The starting design is a nanobody (VHH) set against an acyl carrier protein from Gimesia. Every structure and binding outcome here is an in silico prediction, not a measurement.

Target: MGIDLLDLVFRVEKRFEIKIPRDKVHELLNNGNTFDPPPNRWIDFRVSDFLELIEVLMAEQKPESKLNIFEGVKQDIMDCLLVEEEEVTLNAWMARDLGME

Starting design: QVKLEESGGGLVQAGGSLRLSCAASGSTPGILTMGWFRQAPGKEREFVADIEKYEGNTYYADSVKGRFTIYRDNYKNTVYLQMNSLKPEDTAVYYCNARRPLTREEYWGQGTQVTVSS

Backbone model:
């Protein structure tokens, strides 16, 4: 797991007061872009993939929360990756488009 | 356990309008895209339109651009397809579709018939 993904997970857990289980982080990495062929495996996922995970976890752990999930996740991505708001779209790829390392 | 229920189909004259509705229920957290496909007799199912939950971005098949409008009501977990300037070629069974991006799960409604007479 890269440094930026660890930072992002921590920021989101703090903002939403949830826990993101390690097997769910592995699900992001396996389902996002696990089929891109070597020689240097590029593991990537989209903002929408991450949002699905957070929506499900919020429904499970904080069903009464009134926080705007996308706006909070967008802010955490911007702060973590130092990107502009307009770059953080549902179809944006975390590594190839947003520079996650 | 996601259920999609379509309504609003029917018979209409060419040039007329219909509005389709699709209500999602069950385990809906994580569904970020909803939309419509259609299938005419003897043809493959084809994309019509979809809408993204948060940004409201819409995408249309070329054959319906300018005539159909998709929109959603997040309070009701419902998407609508406003179909204007209907043509006989729009005759099909219209299916609601919902998708999860991470797990790639896809859900389908049972379909609603739209028939456009000349």

Numbering runs sequentially along each chain, and swaps are always in the binder. Its three loops meet a largely helical, acidic surface. In CDR1, P29 rests on target A59, L32 lies against target S48 and L51, and the G30 backbone hydrogen-bonds to target E55. In CDR2, K53 and Y54 also engage target E55, while the binder's own E52 and E55 reach target L90. CDR3 gathers around target E52 and extends to target N31.

## Mutant 1

What follows from E to W at position 52 and L to G at position 102?

Prediction: A large loss, so the starting design remains the running best. Binder E52 touches target L90, while L102 packs against target E27, L28, N31, D49 and E52. The mutant has no reliable pose. Glycine removes that packing and tryptophan may crowd L90, so either could be responsible.

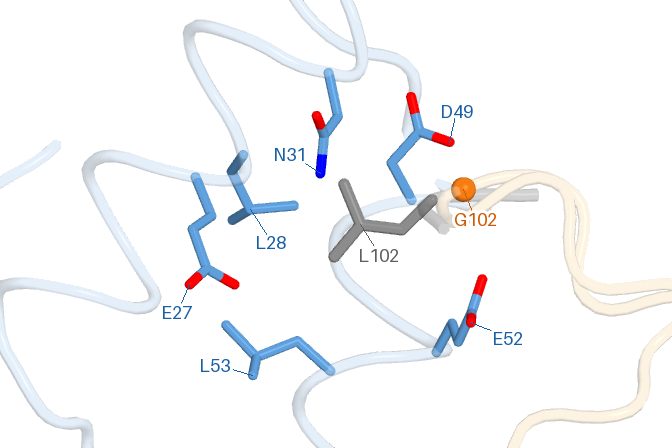
L to G at position 102 near target L28, N31, D49 and E52, with the old side chain gray, the new orange and target residues blue. Only one of the repeated predictions is pictured each time, with dashes for its possible hydrogen bonds; a bond that most other predictions lack is treated as absent in the text.

## Mutant 2

How does the design fare with L to I at position 32 and Y to L at position 59?

Prediction: It is expected to be a stronger binder, and becomes the running best. Binder L32 sits against target S48 and L51, whereas I32 only grazes target S48, E55 and L90. Y59 brushes target N91, and L59 makes no lasting contact. These lighter contacts do not explain the gain, and neither swap can be credited alone.

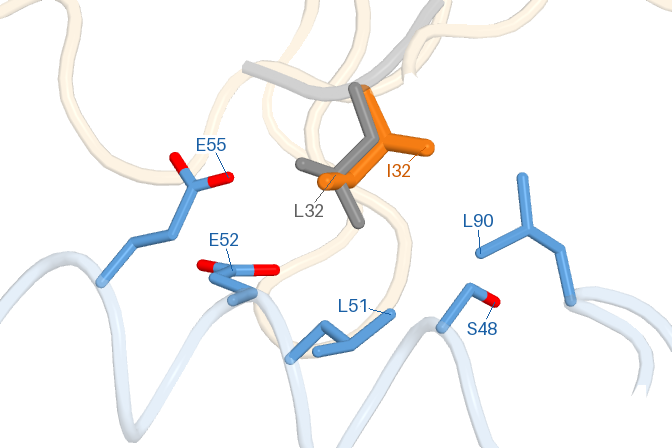
L to I at position 32, with target S48, L51, E55 and L90.

## Mutant 3

What about E to L at position 55 and R to K at position 100?

Prediction: The pair is predicted to strengthen binding, and joins the earlier swaps in the running best. Binder L55 keeps the glutamate's packing on target F70, T89 and L90 but gives up its hydrogen bond to the L90 backbone. K100 lies against target E52, as the arginine does. Elsewhere, binder P29 picks up target V56, and binder E52 loses a hydrogen bond to target N91. Leucine plausibly suits this greasy patch better than a charge does, though the lysine may contribute.

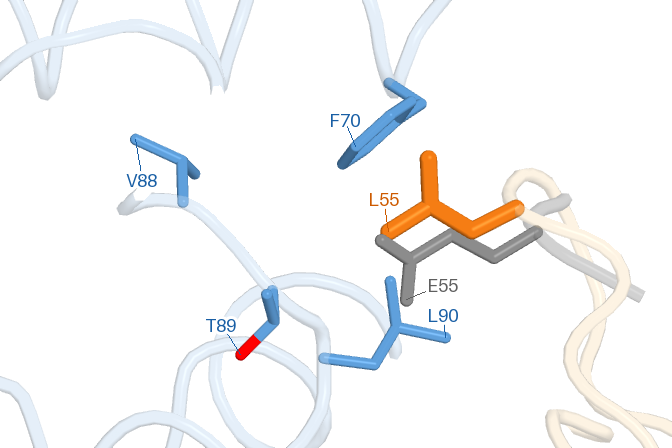
E to L at position 55, with target F70, T89 and L90.

## Mutant 4

What happens with G to A at position 30 and L to I at position 55?

Prediction: Binding is predicted to be far worse, and mutant 3 stays the running best. The binder's G30 backbone bonds to target E55, and L55 covers target F70, T89 and L90. No dependable pose remains. A methyl group may crowd the helix, or isoleucine's branch near the backbone may spoil the packing.

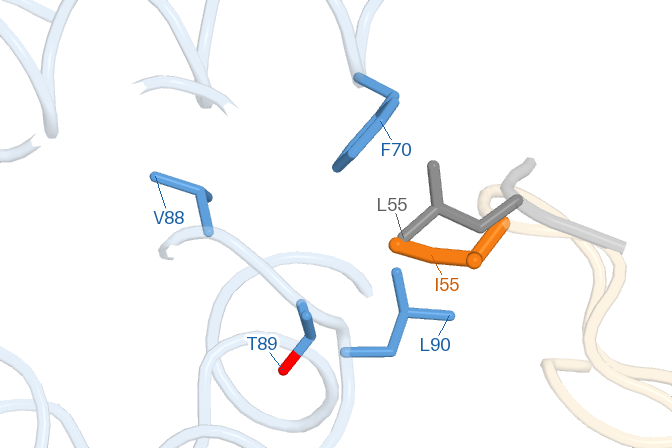
L to I at position 55, beside target F70, T89 and L90.

## Mutant 5

And G to R at position 30, again with L to I at position 55?

Prediction: A large loss, and the pair is dropped. Arginine could in principle pair with target E55, which the glycine backbone binds, but no credible pose emerges. Because this mutant shares I55 with mutant 4, the two positions cannot be judged separately.

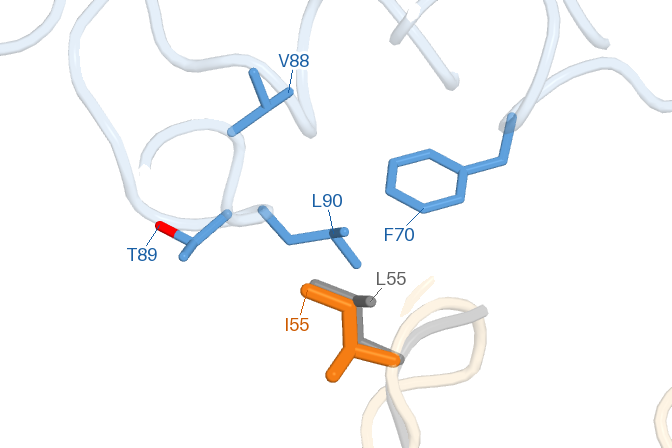
L to I at position 55, facing target F70, V88, T89 and L90.

## Mutant 6

What comes of G to L at position 30 and R to S at position 104?

Prediction: This is expected to be a much weaker binder, and is set aside. Binder R104 hydrogen-bonds to target N31, backbone included, and serine is probably too short to do so. Leucine adds bulk where G30 meets target E55. With the pose uncertain, both explanations are inferences.

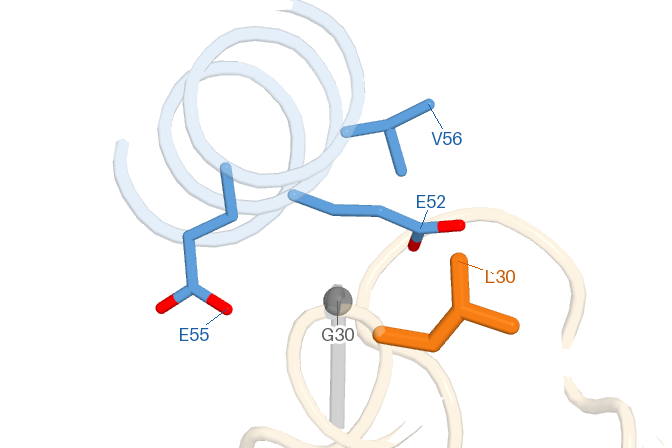
G to L at position 30, with target E52, E55 and V56.

## Mutant 7

How do T to D at position 28 and Y to M at position 54 affect the design?

Prediction: They are predicted to weaken binding sharply, and neither is kept. Binder T28 has no stable contact, but Y54 packs on target L51 and F70 and hydrogen-bonds to target E55. The mutant cannot be placed reliably. Methionine lacks both ring and hydroxyl, and aspartate adds negative charge to a binder facing an acidic surface.

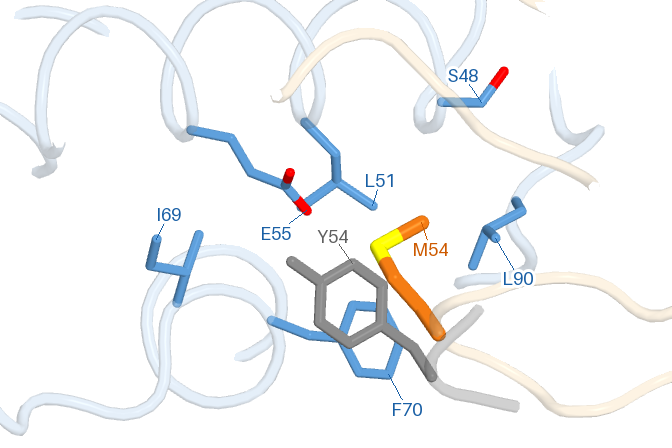
Y to M at position 54, with target L51, E55 and F70.

## Mutant 8

What is the effect of L to I at position 102 and R to Q at position 104?

Prediction: A large loss, leaving the running best unchanged. Binder L102 nestles among target L28, N31, D49 and E52, its backbone bonding to the last two, while R104 holds target N31. The swaps look mild, yet no convincing pose survives. Leucine's exact shape may matter, or arginine's reach and charge.

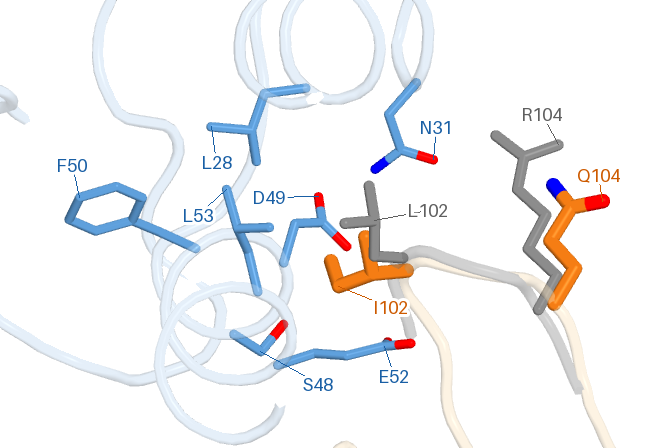
L to I at position 102 and R to Q at position 104, with target L28, N31, D49 and E52.

## Mutant 9

Where do G to K at position 30 and L to F at position 55 lead?

Prediction: The mutant is predicted to bind far worse and is discarded. Its pose is unresolved. Phenylalanine is hydrophobic but may be too large for leucine's place on target F70, T89 and L90. Lysine, despite a complementary charge, may disturb the binder's backbone bond to target E55.

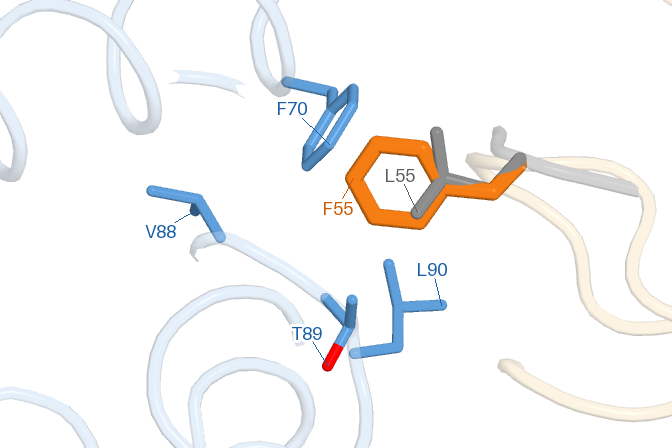
L to F at position 55, with target F70, T89 and L90.

## Mutant 10

What results from I to L at position 32 and P to F at position 101?

Prediction: A steep loss, so both are left behind. Binder I32 only skims the target, while P101 sits against target S48 and E52. The mutant has no trustworthy pose. Since the starting design accommodates L32, suspicion falls on phenylalanine, which adds bulk and removes proline's constraint on CDR3.

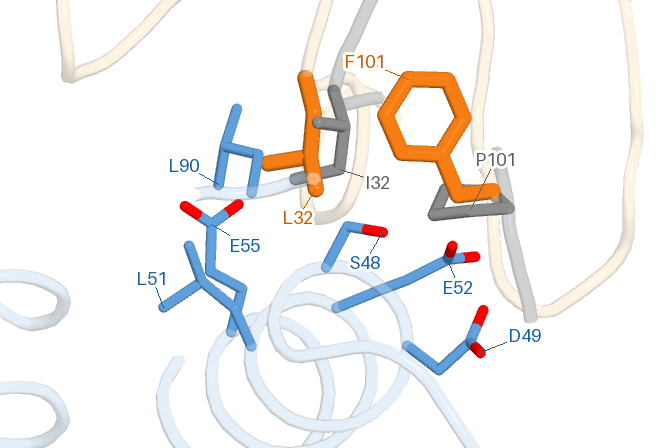
I to L at position 32 and P to F at position 101, with target S48, L51 and E52.

## Mutant 11

How about G to P at position 30 and L to S at position 102?

Prediction: A much weaker binder is expected, and the running best stands. Proline restricts the backbone that bonds to target E55 and has no amide hydrogen to donate. Serine offers little to replace leucine's packing around target L28 and D49. Either might explain why no clear pose forms.

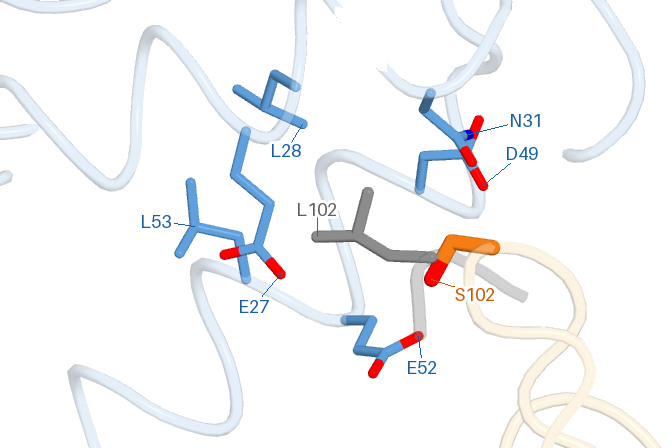
L to S at position 102, with target L28, N31, D49 and E52.

## Mutant 12

What do G to Y at position 30 and K to L at position 53 do?

Prediction: They are predicted to weaken binding greatly and are not retained. Both binder residues engage target E55, G30 through its backbone and K53 through a salt bridge. Leucine cannot form that bridge, and tyrosine may not fit against the helix. The mutant's placement is uncertain.

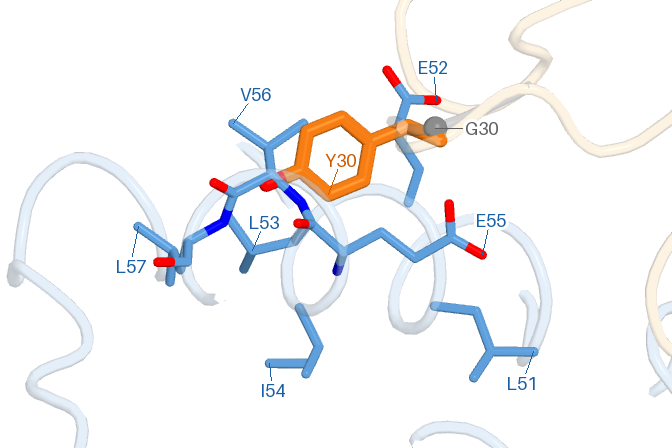
G to Y at position 30, with target E52, E55 and V56.

## Mutant 13

What changes with T to V at position 28 and P to N at position 101?

Prediction: A large loss, and mutant 3 remains the running best. Binder T28 makes no persistent contact and valine is similar in size, so losing P101 from target S48 and E52 is the likelier reason no firm pose appears. As in mutant 10, CDR3 may need proline's rigidity.

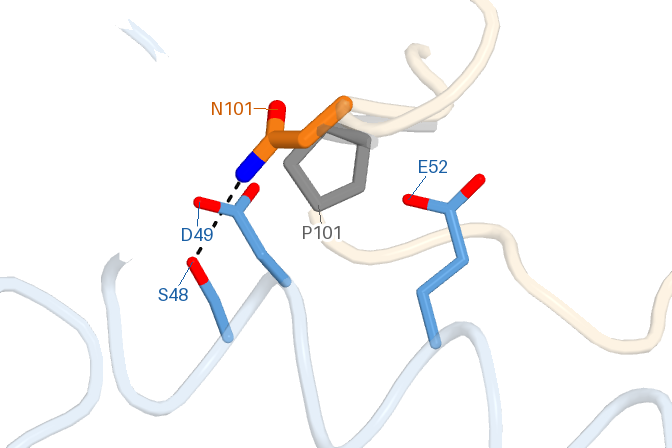
P to N at position 101, with target S48, D49 and E52.

## Mutant 14

How does the binder respond to G to L at position 30 and Y to I at position 54?

Prediction: It is predicted to bind far worse, so neither swap carries forward. Isoleucine might still touch target L51 or F70, but cannot supply tyrosine's hydrogen bond to target E55. Leucine may disturb the G30 bond to that same glutamate. No reliable pose is available to distinguish these possibilities.

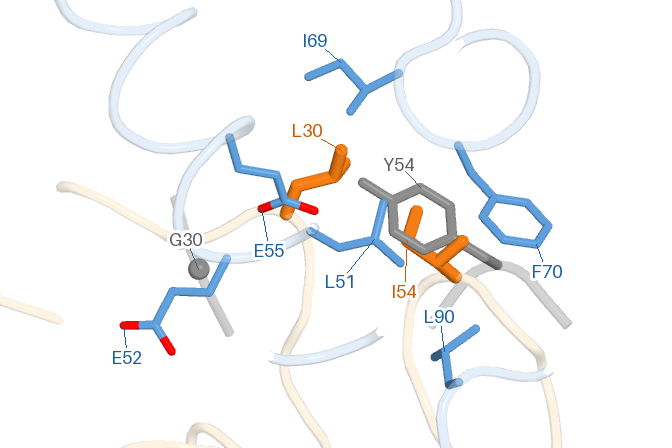
Y to I at position 54 and G to L at position 30, with target L51, E55 and F70.

## Mutant 15

What follows from P to H at position 29 and E to K at position 52?

Prediction: A heavy loss, and the pair is dropped. Binder P29 rests on target E55, V56 and A59, and binder E52 on target L90. The mutant finds no settled pose. Histidine may fit the helix less snugly, while lysine puts a positive charge right beside binder K53.

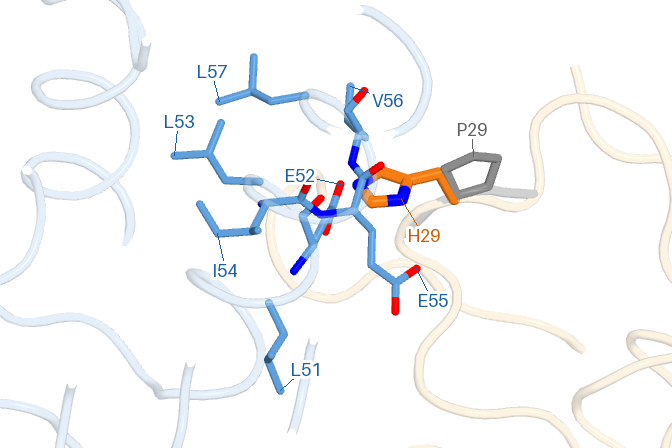
P to H at position 29, with target E52, E55 and V56.

## Mutant 16

What happens when G to A at position 30 accompanies P to F at position 101?

Prediction: The result is expected to be a far weaker binder, and is not kept. The swaps alter the contacts with target E55 and with target S48 and E52, leaving the pose in doubt. Each also appears in an earlier predicted loss, but never alone.

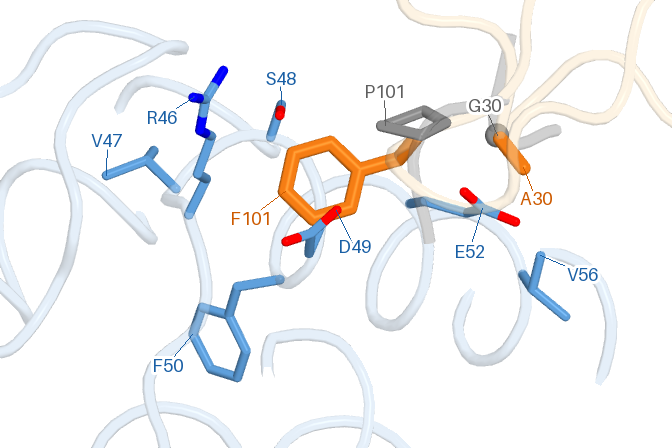
P to F at position 101 and G to A at position 30, with target S48, E52 and V56.

## Mutant 17

What comes of T to R at position 28 and G to S at position 30?

Prediction: Binding is predicted to weaken greatly, and the running best holds. Binder T28 has no regular contact to lose, which points toward G30 and its bond to target E55. With no dependable pose, one can only infer that even serine is too large, or that the loop needs a backbone conformation glycine favors.

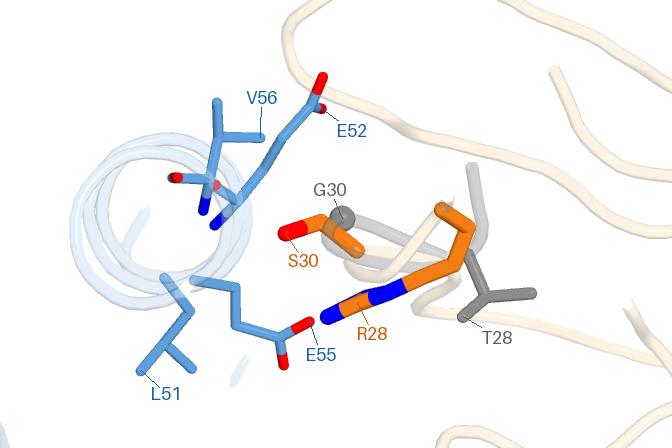
G to S at position 30 and T to R at position 28, with target E52, E55 and V56.

## The overall best

Mutant 3 is the best design, predicted to bind better than the start and with a confidently modelled interface. It carries L to I at position 32, E to L at position 55, Y to L at position 59 and R to K at position 100.

Final design: QVKLEESGGGLVQAGGSLRLSCAASGSTPGIITMGWFRQAPGKEREFVADIEKYLGNTLYADSVKGRFTIYRDNYKNTVYLQMNSLKPEDTAVYYCNARKPLTREEYWGQGTQVTVSS

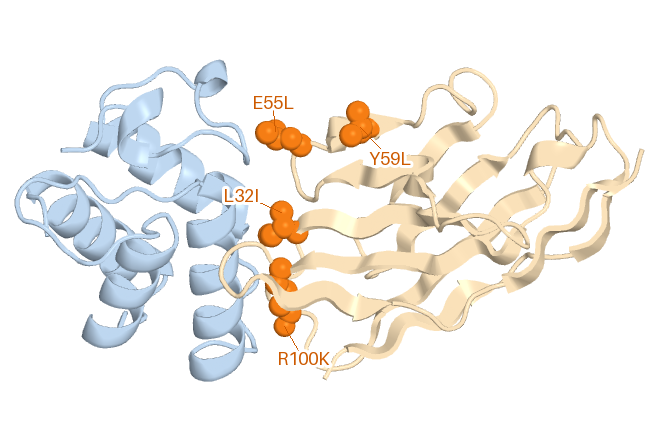
The final complex, with the target pale blue, the binder pale orange and the side chains that differ from the start as orange spheres.

The predictions favor a binder that surrounds two target glutamates. Target E55 takes a backbone bond from G30, a salt bridge from K53 and a hydrogen bond from Y54, with compact P29 alongside. Target E52 meets K100, rigid P101, L102 and hydrogen-bonding T103. On the flanks, the predictions favor leucine at binder position 55 over target F70 and L90, leucine at 102 against target L28, and a long hydrogen-bond donor, arginine, at 104 for target N31.

They disfavor adding a side chain at binder position 30, replacing either proline or Y54, and reshaping L55 or L102, even to isoleucine. Because every swap comes paired with another, these preferences are inferred from patterns rather than established one position at a time.